The target was the ascorbate-specific EIIA component of the phosphotransferase system (PTS) from Enterobacterales.

Target sequence: MSLGTRIIEDNLFAIQYDASSWQDAVQKGCSLLEDQGYISHHYYQGILDVVAEHGPYFVILPGVAMPHARPEAGALKTGCSLVILKQPVVFGHEDHDPVQVVFTMAAKSTAEINEGILVDIMTLLDDENIIERLAQVTDASELTALFS

The site combined a largely nonpolar helical surface, an acidic edge and neighboring loops rich in aromatic residues. The starting design, a 67-residue minibinder, met it with two helices.

Starting sequence: HLSRSQQLEQVRQTQRAFITEKVAERRAAGASPQAVRDFRERLVKILSYLYDFAKKTLEIMMPGDDQ

Co-folded model of the target and the binder:
Amino acid sequence: MSLGTRIIEDNLFAIQYDASSWQDAVQKGCSLLEDQGYISHHYYQGILDVVAEHGPYFVILPGVAMPHARPEAGALKTGCSLVILKQPVVFGHEDHDPVQVVFTMAAKSTAEINEGILVDIMTLLDDENIIERLAQVTDASELTALFS
Amino acid sequence: HLSRSQQLEQVRQTQRAFITEKVAERRAAGASPQAVRDFRERLVKILSYLYDFAKKTLEIMMPGDDQ
Repeated sequence: MSLGTRIIEDNLFAIQYDASSWQDAVQKGCSLLEDQGYISHHYYQGILDVVAEHGPYFVILPGVAMPHARPEAGALKTGCSLVILKQPVVFGHEDHDPVQVVFTMAAKSTAEINEGILVDIMTLLDDENIIERLAQVTDASELTALFS
Repeated sequence: HLSRSQQLEQVRQTQRAFITEKVAERRAAGASPQAVRDFRERLVKILSYLYDFAKKTLEIMMPGDDQ
């Protein structure tokens, strides 16, 4: 089952989200995960702690952020949420700001990030236009069509 | 338990296999040699970003593992 299919089936997405800040964007991604039992309520602060110590290293591509915390911060199941922002948001990255798309990751181990979710994202990014297409989505049916 | 270095090597191996597979798919679909080259160069660039992310993730989450 593809990453996109899991995001759709578990209702782990937000479309045209009007974020007031990068913190709001990340908190929205966490709320989607928490509502489905992927993380505890502590996990969001765990992400903020990583940013405070290491900066926004998870802004990995132009327009794309992939925030996560250590599993001990409250990762209960391995999964990923997708927040597509209404307007791009500055995260503070030197090269890849502003961010249009946020893949918030919960994982129970480094291997589940690097050999699980990250591989799924590699597969999604095979389409060179996928980020631009995601940014243009206006409803759930368009998102479903994009992932089919 | 895999070390940081072992996990990074797995990421590299997975990425190499992914490139080989996707290039083969584009050739089978009839893409020109130049289109295949352009695709491969773009894919390698994206995967280098993901590799750097994986490395940083390991440094943050396993700070003493290879020391």

Binder helix 2 ran from target Glu128 at the acidic edge, across Met122 and Leu118, to the region around Tyr57, His68 and Thr110. Helix 1 added contacts along one side. All structures and outcomes here were computed rather than measured, so the effects on binding may not hold in an experiment.

## Round 1: I60S

With I60S in place, the binder was predicted to underperform the running best, which remained the starting design. Binder Ile60, near the end of helix 2, had rested against target His54 and Tyr57. Serine kept the His54 contact and the backbone hydrogen bond to target Arg70 but lost Tyr57, and binder Ala54 no longer leaned on target Asn114. A small polar side chain probably buried too little surface here.

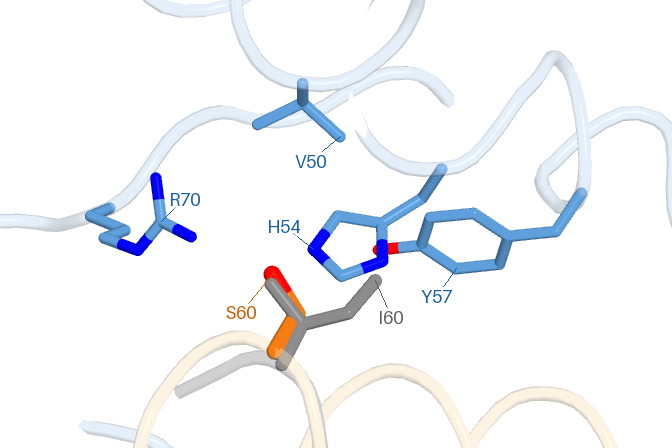
I60S, with the old side chain in gray, the new one in orange, and target Val50, His54, Tyr57 and Arg70 in blue. Each close-up shows one of several predicted models, with close polar atoms joined by dashes; some don't hold up in repeat predictions, and the text doesn't count them.

## Round 2: M61N

Placed in the running best, M61N seemed inconsequential for predicted binding and was not kept. Binder Met61 had touched target Pro71, Thr110 and Ile113. Asparagine instead met Arg70 and Thr110, hydrogen bonding to the latter, while binder Gln7 and Met62 lost their links to Thr110. The new polar contact may have offset the losses.

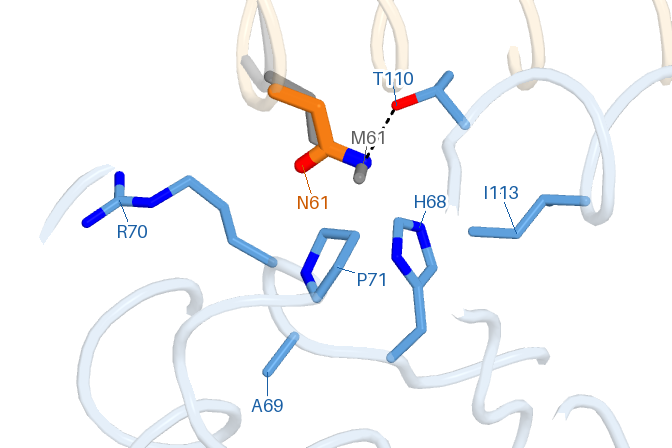
M61N beside target Arg70, Pro71, Thr110 and Ile113.

## Round 3: T57S

Next came T57S. It left predicted binding about the same and was set aside. Serine preserved the hydrogen bond from binder Thr57 to target His68 but, lacking the methyl group, gave up close packing with His68 and Ile113. The hydroxyl may have been the more useful part of this side chain.

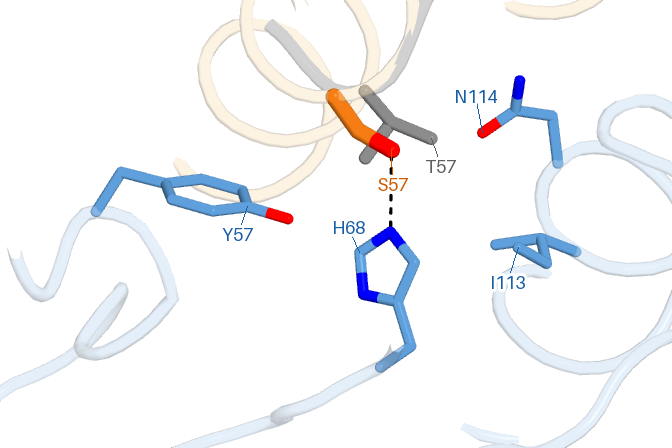
T57S near target His68, Ile113 and Asn114.

## Round 4: F18M and F53I

In the predictions, F18M with F53I appeared to compromise binding, and both were dropped. In helix 1, binder Met18 kept target Met122 but exchanged Thr123 for Val119. In helix 2, binder Phe53 had nestled among target Tyr57, Phe58, Ile60, Met66, His68, Met105 and Leu118, whereas isoleucine reached only Phe58 and Ile60. An underfilled pocket was a plausible cause, but the pairing hid each change's share.

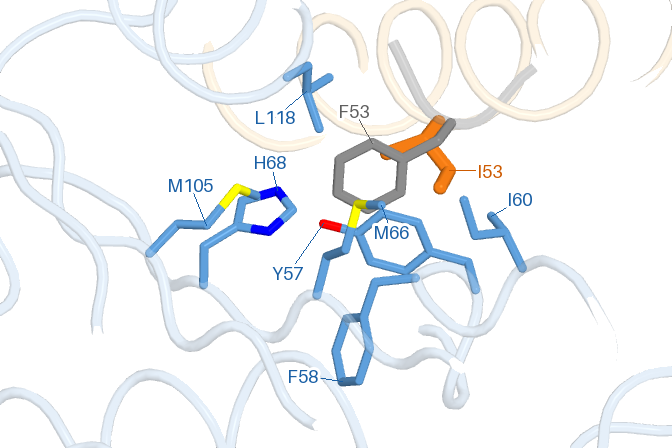
F53I among target Tyr57, Phe58, Ile60, Met66, His68, Met105 and Leu118.

## Round 5: L47I

Under L47I, the computed affinity hardly moved, and leucine stayed. Either side chain at this helix 2 position lay against target Met122, consistent with their similar size and nonpolar character.

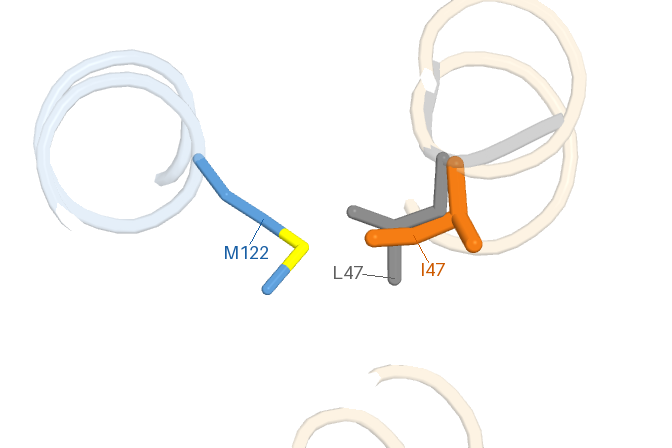
L47I next to target Met122.

## Round 6: R42Y

Relative to the running best, R42Y was predicted to favor complex formation, and it was carried forward. Binder Arg42, in helix 2, had formed a salt bridge with target Glu128. Tyrosine lay against both Glu128 and Leu125 and hydrogen bonded to the Leu125 backbone. Meanwhile binder Arg26 took up a salt bridge with Glu128. The likely benefit was extra packing and a hydrogen bond, gained without leaving the target's charge unpaired.

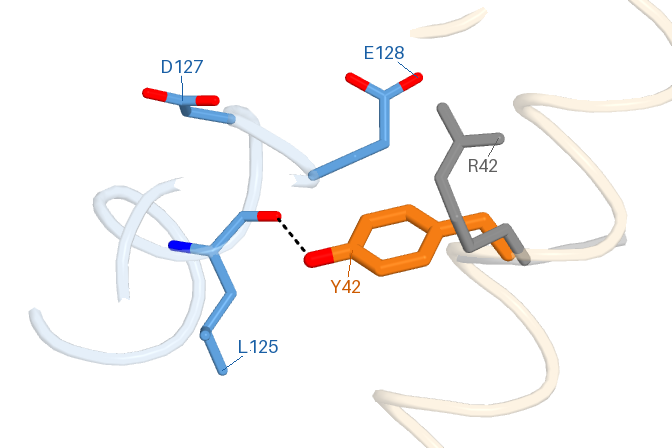
R42Y with target Leu125, Asp127 and Glu128.

## Round 7: L47I

With L47I in place, now alongside Tyr42, the binder was predicted to match the running best. Isoleucine again preserved the contact with target Met122, and its different branching offered no evident advantage. Binder Leu47 was retained.

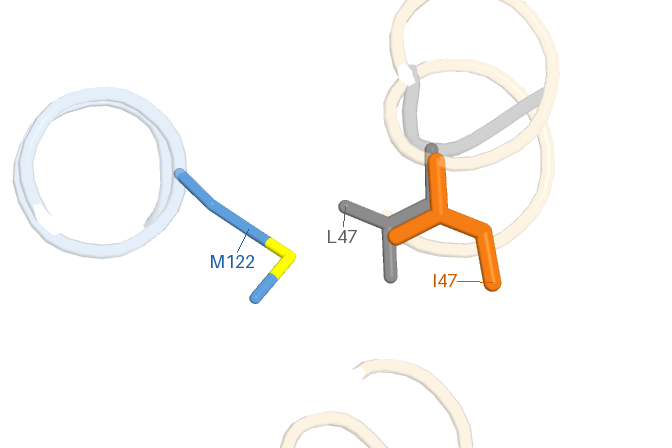
L47I beside target Met122.

## Round 8: L50R

Placed in the running best, L50R seemed strongly unfavorable to predicted binding and was discarded. Binder Leu50, midway along helix 2, had sat against target Leu118 and Met122. Arginine still touched both and added a hydrogen bond to the target Asn114 backbone, but binder Leu47, Phe53 and Thr57 lost contact with target Met122, Met66 and Ile113, respectively. Burying a long, charged side chain on this nonpolar surface probably cost more than the hydrogen bond returned.

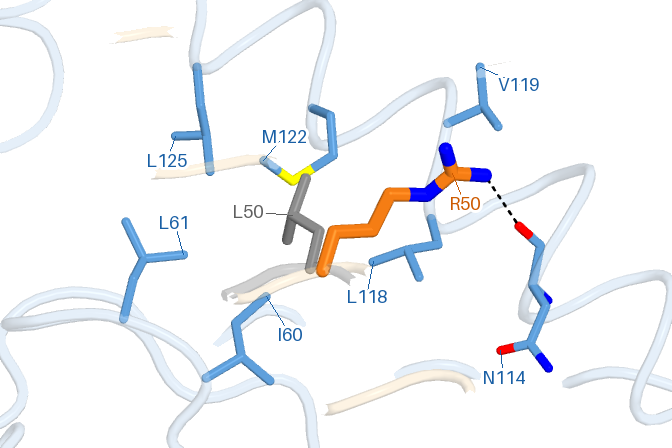
L50R among target Asn114, Leu118, Met122 and Leu125.

## Round 9: F18M

This round took F18M alone. It hurt predicted binding and was not kept. Binder Phe18 had covered target Met122 and Thr123, while methionine again shifted to Val119 and Met122. A flat, rigid ring may suit this helical surface better than a flexible chain. Since F18M could have explained the loss in round 4, the separate effect of F53I remained unknown.

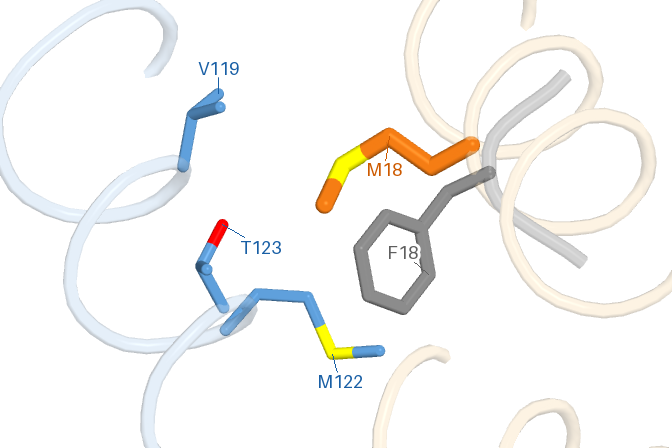
F18M with target Val119, Met122 and Thr123.

## Round 10: F53Y and I60L

As modelled, F53Y with I60L appeared neutral, and neither was adopted. Binder Tyr53 kept most of the pocket contacts and hydrogen bonded to the target Met66 backbone, but lost Tyr57 and Met105. Binder Leu60 met target Val50 and Arg70 while giving up His54 and Tyr57. Conserving an aromatic ring and a bulky aliphatic side chain may have sufficed, although opposing effects could also have cancelled.

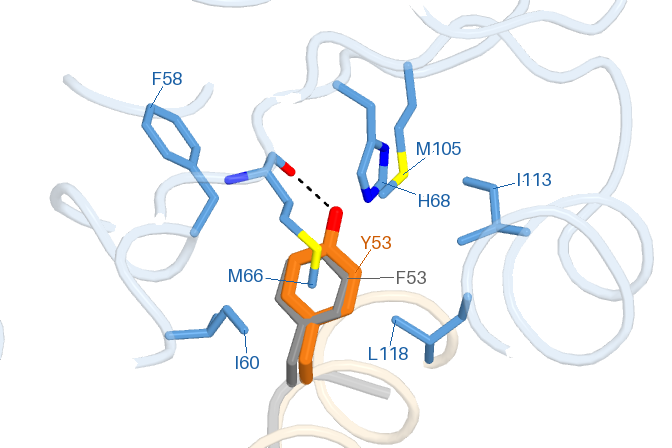
F53Y among target Phe58, Ile60, Met66, His68 and Leu118.

## Round 11: R26N

Under R26N, the expected affinity stayed about level, and arginine was retained. Binder Arg26, in helix 1, had made a salt bridge with target Glu128 and a hydrogen bond to the Asp126 backbone. Asparagine found no lasting partner. That so little changed suggested that the gain in round 6 owed more to tyrosine's own contacts than to the recruited salt bridge.

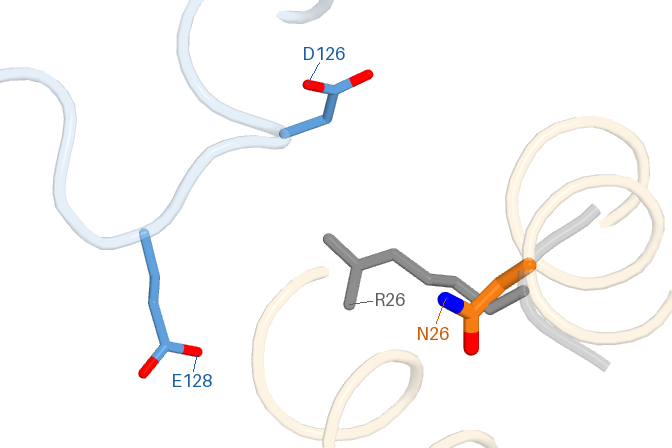
R26N near target Asp126 and Glu128.

## Round 12: K56R

Relative to the running best, K56R seemed to leave modelled complex formation unaffected, so lysine stayed. Both residues at this helix 2 position leaned on target Tyr57. Each offers a long chain with a positive tip, which probably made them interchangeable beside the ring.

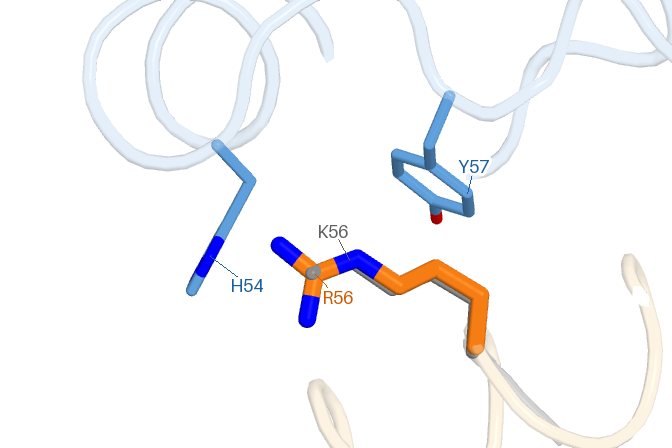
K56R beside target His54 and Tyr57.

## Round 13: R16E and Y49D

With R16E and Y49D in place, the binder was predicted to match the running best, and the pair was set aside. Binder position 16, in helix 1, had no persistent target contact with either charge. Binder Tyr49, in helix 2, had rested on target Leu61 and His96, while aspartate only grazed these and Ile60. New contacts from binder Ile46 to target Leu61 and binder Leu50 to target Ile60 may have compensated for the missing ring.

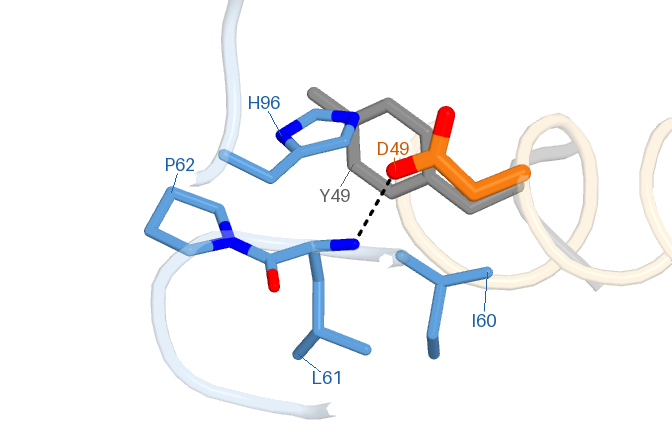
Y49D with target Ile60, Leu61, Pro62 and His96.

## Round 14: L47K

Placed in the running best, L47K seemed unfavorable to computed binding and was dropped. Unlike leucine, lysine failed to settle against target Met122, and binder Leu50 lost target Leu118. New contacts from binder Gln7 and Gln15 apparently did not make up the difference. With isoleucine tolerated, the result pointed to a nonpolar preference at position 47.

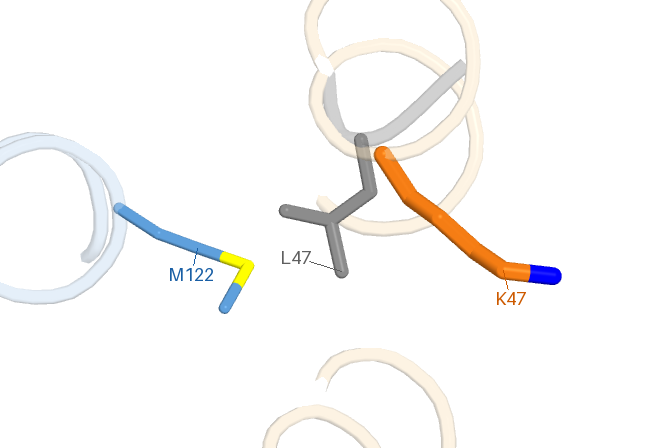
L47K next to target Met122.

## Round 15: K56Q and L58E

K56Q and L58E came together. They severely hurt predicted binding and were discarded. Binder Gln56 lost lysine's contact with target Tyr57 and only brushed His68. Binder Glu58, late in helix 2, kept leucine's contact with target Thr110 and added a hydrogen bond to it. Losing the Tyr57 contact or partly burying a carboxylate could have contributed, but the contacts did not explain so large a drop, and neither change was isolated.

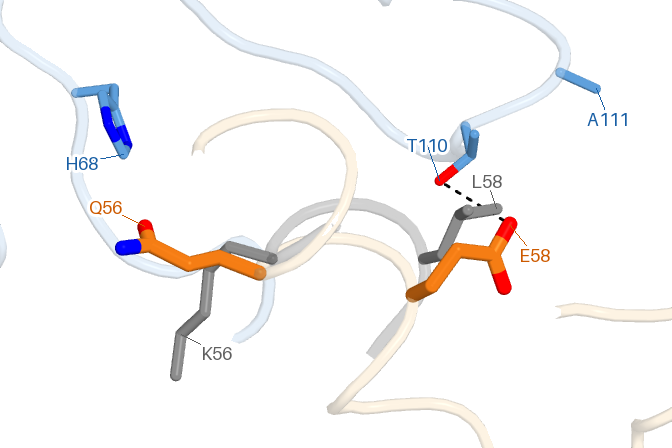
L58E and K56Q near target His68, Thr110 and Ala111, with the old binder laid onto the new pose.

## Round 16: Q10S and L47F

In the predictions, Q10S with L47F appeared neutral, and neither was kept. In helix 1, binder Ser10 scarcely reached target Glu115, which glutamine had lain against. Binder Phe47 maintained the contact with target Met122. Position 47 thus seemed to have room for a larger nonpolar residue, at least in this pairing.

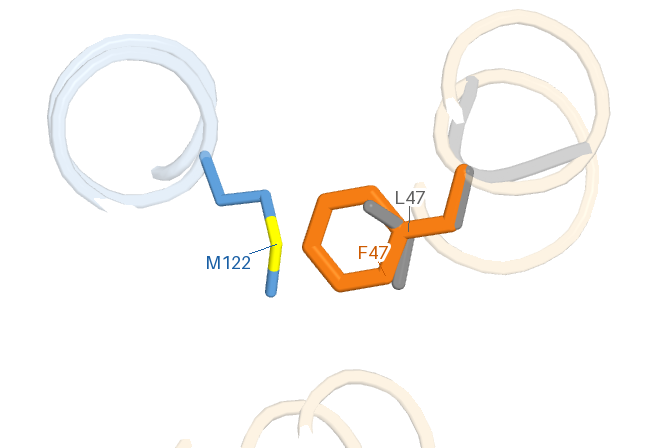
L47F beside target Met122.

## Round 17: Y42V

Under Y42V, the predicted affinity moved sharply downward, and tyrosine stayed. Valine lost both the packing and the backbone hydrogen bond with target Leu125 and only skimmed Glu128. Binder Arg26 also lost its salt bridge, and binder Leu50 its contact with target Leu118. Valine was probably too short to reach the target, and it had no hydroxyl to offer.

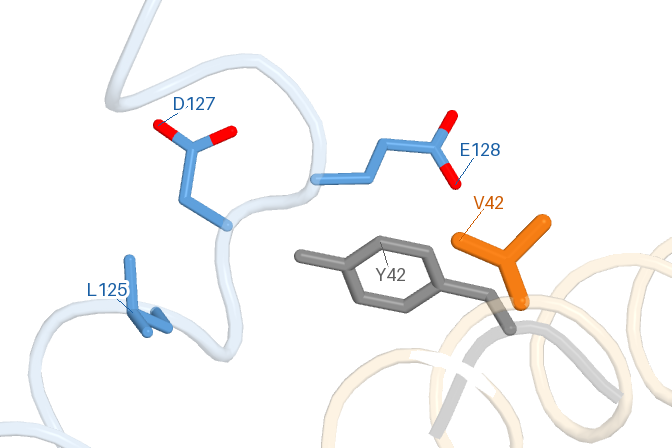
Y42V with target Leu125, Asp127 and Glu128.

## Round 18: F39Y and Y49D

Relative to the running best, F39Y with Y49D was predicted to favor complex formation, and both were carried forward. Binder Phe39, in helix 2, had rested against target Asp126, whereas tyrosine hydrogen bonded to that residue's backbone. Binder Asp49 kept tyrosine's contact with target Leu61, added Ile60, and hydrogen bonded to His96 and the Leu61 backbone. Those bonds had been absent in round 13, so aspartate's fit seemed to depend on context. Neither change was tested alone, and the credit belonged to the pair.

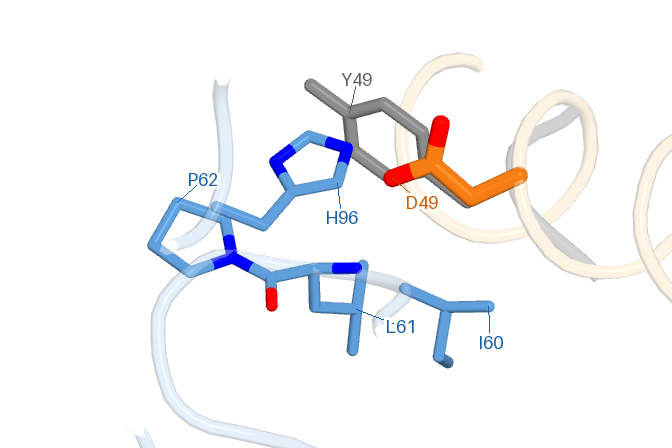
Y49D beside target Ile60, Leu61, Pro62 and His96.

## The resulting design

The best design overall came from round 18. It carried F39Y, R42Y and Y49D and was predicted to bind better than the starting design, with a confidently modelled interface.

Final sequence: HLSRSQQLEQVRQTQRAFITEKVAERRAAGASPQAVRDYREYLVKILSDLYDFAKKTLEIMMPGDDQ

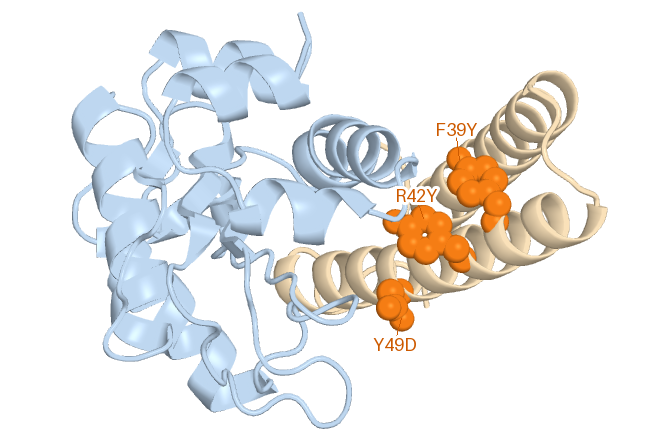
The whole final complex, with the target in pale blue, the binder in pale orange and the side chains changed by F39Y, R42Y and Y49D as orange spheres.

## What this target wants

The predictions favored a nonpolar center over target Leu118 and Met122, with phenylalanine at binder position 18, leucine at 50 and a hydrophobic residue at 47. An aromatic ring at binder 53 filled the adjoining pocket, though its contribution was never isolated, and a bulky aliphatic residue appeared to suit binder 60.

Around that center, they favored side chains that hydrogen bonded to the target's backbone: most clearly binder Tyr42, and Tyr39 and Asp49 as a pair. Binder positions 26, 57 and 61 tolerated smaller polar residues, and 56 accepted lysine or arginine. The predictions argued against positive charge at binder 47 or 50, methionine at 18, valine at 42, serine at 60, and the combination of Gln56 with Glu58.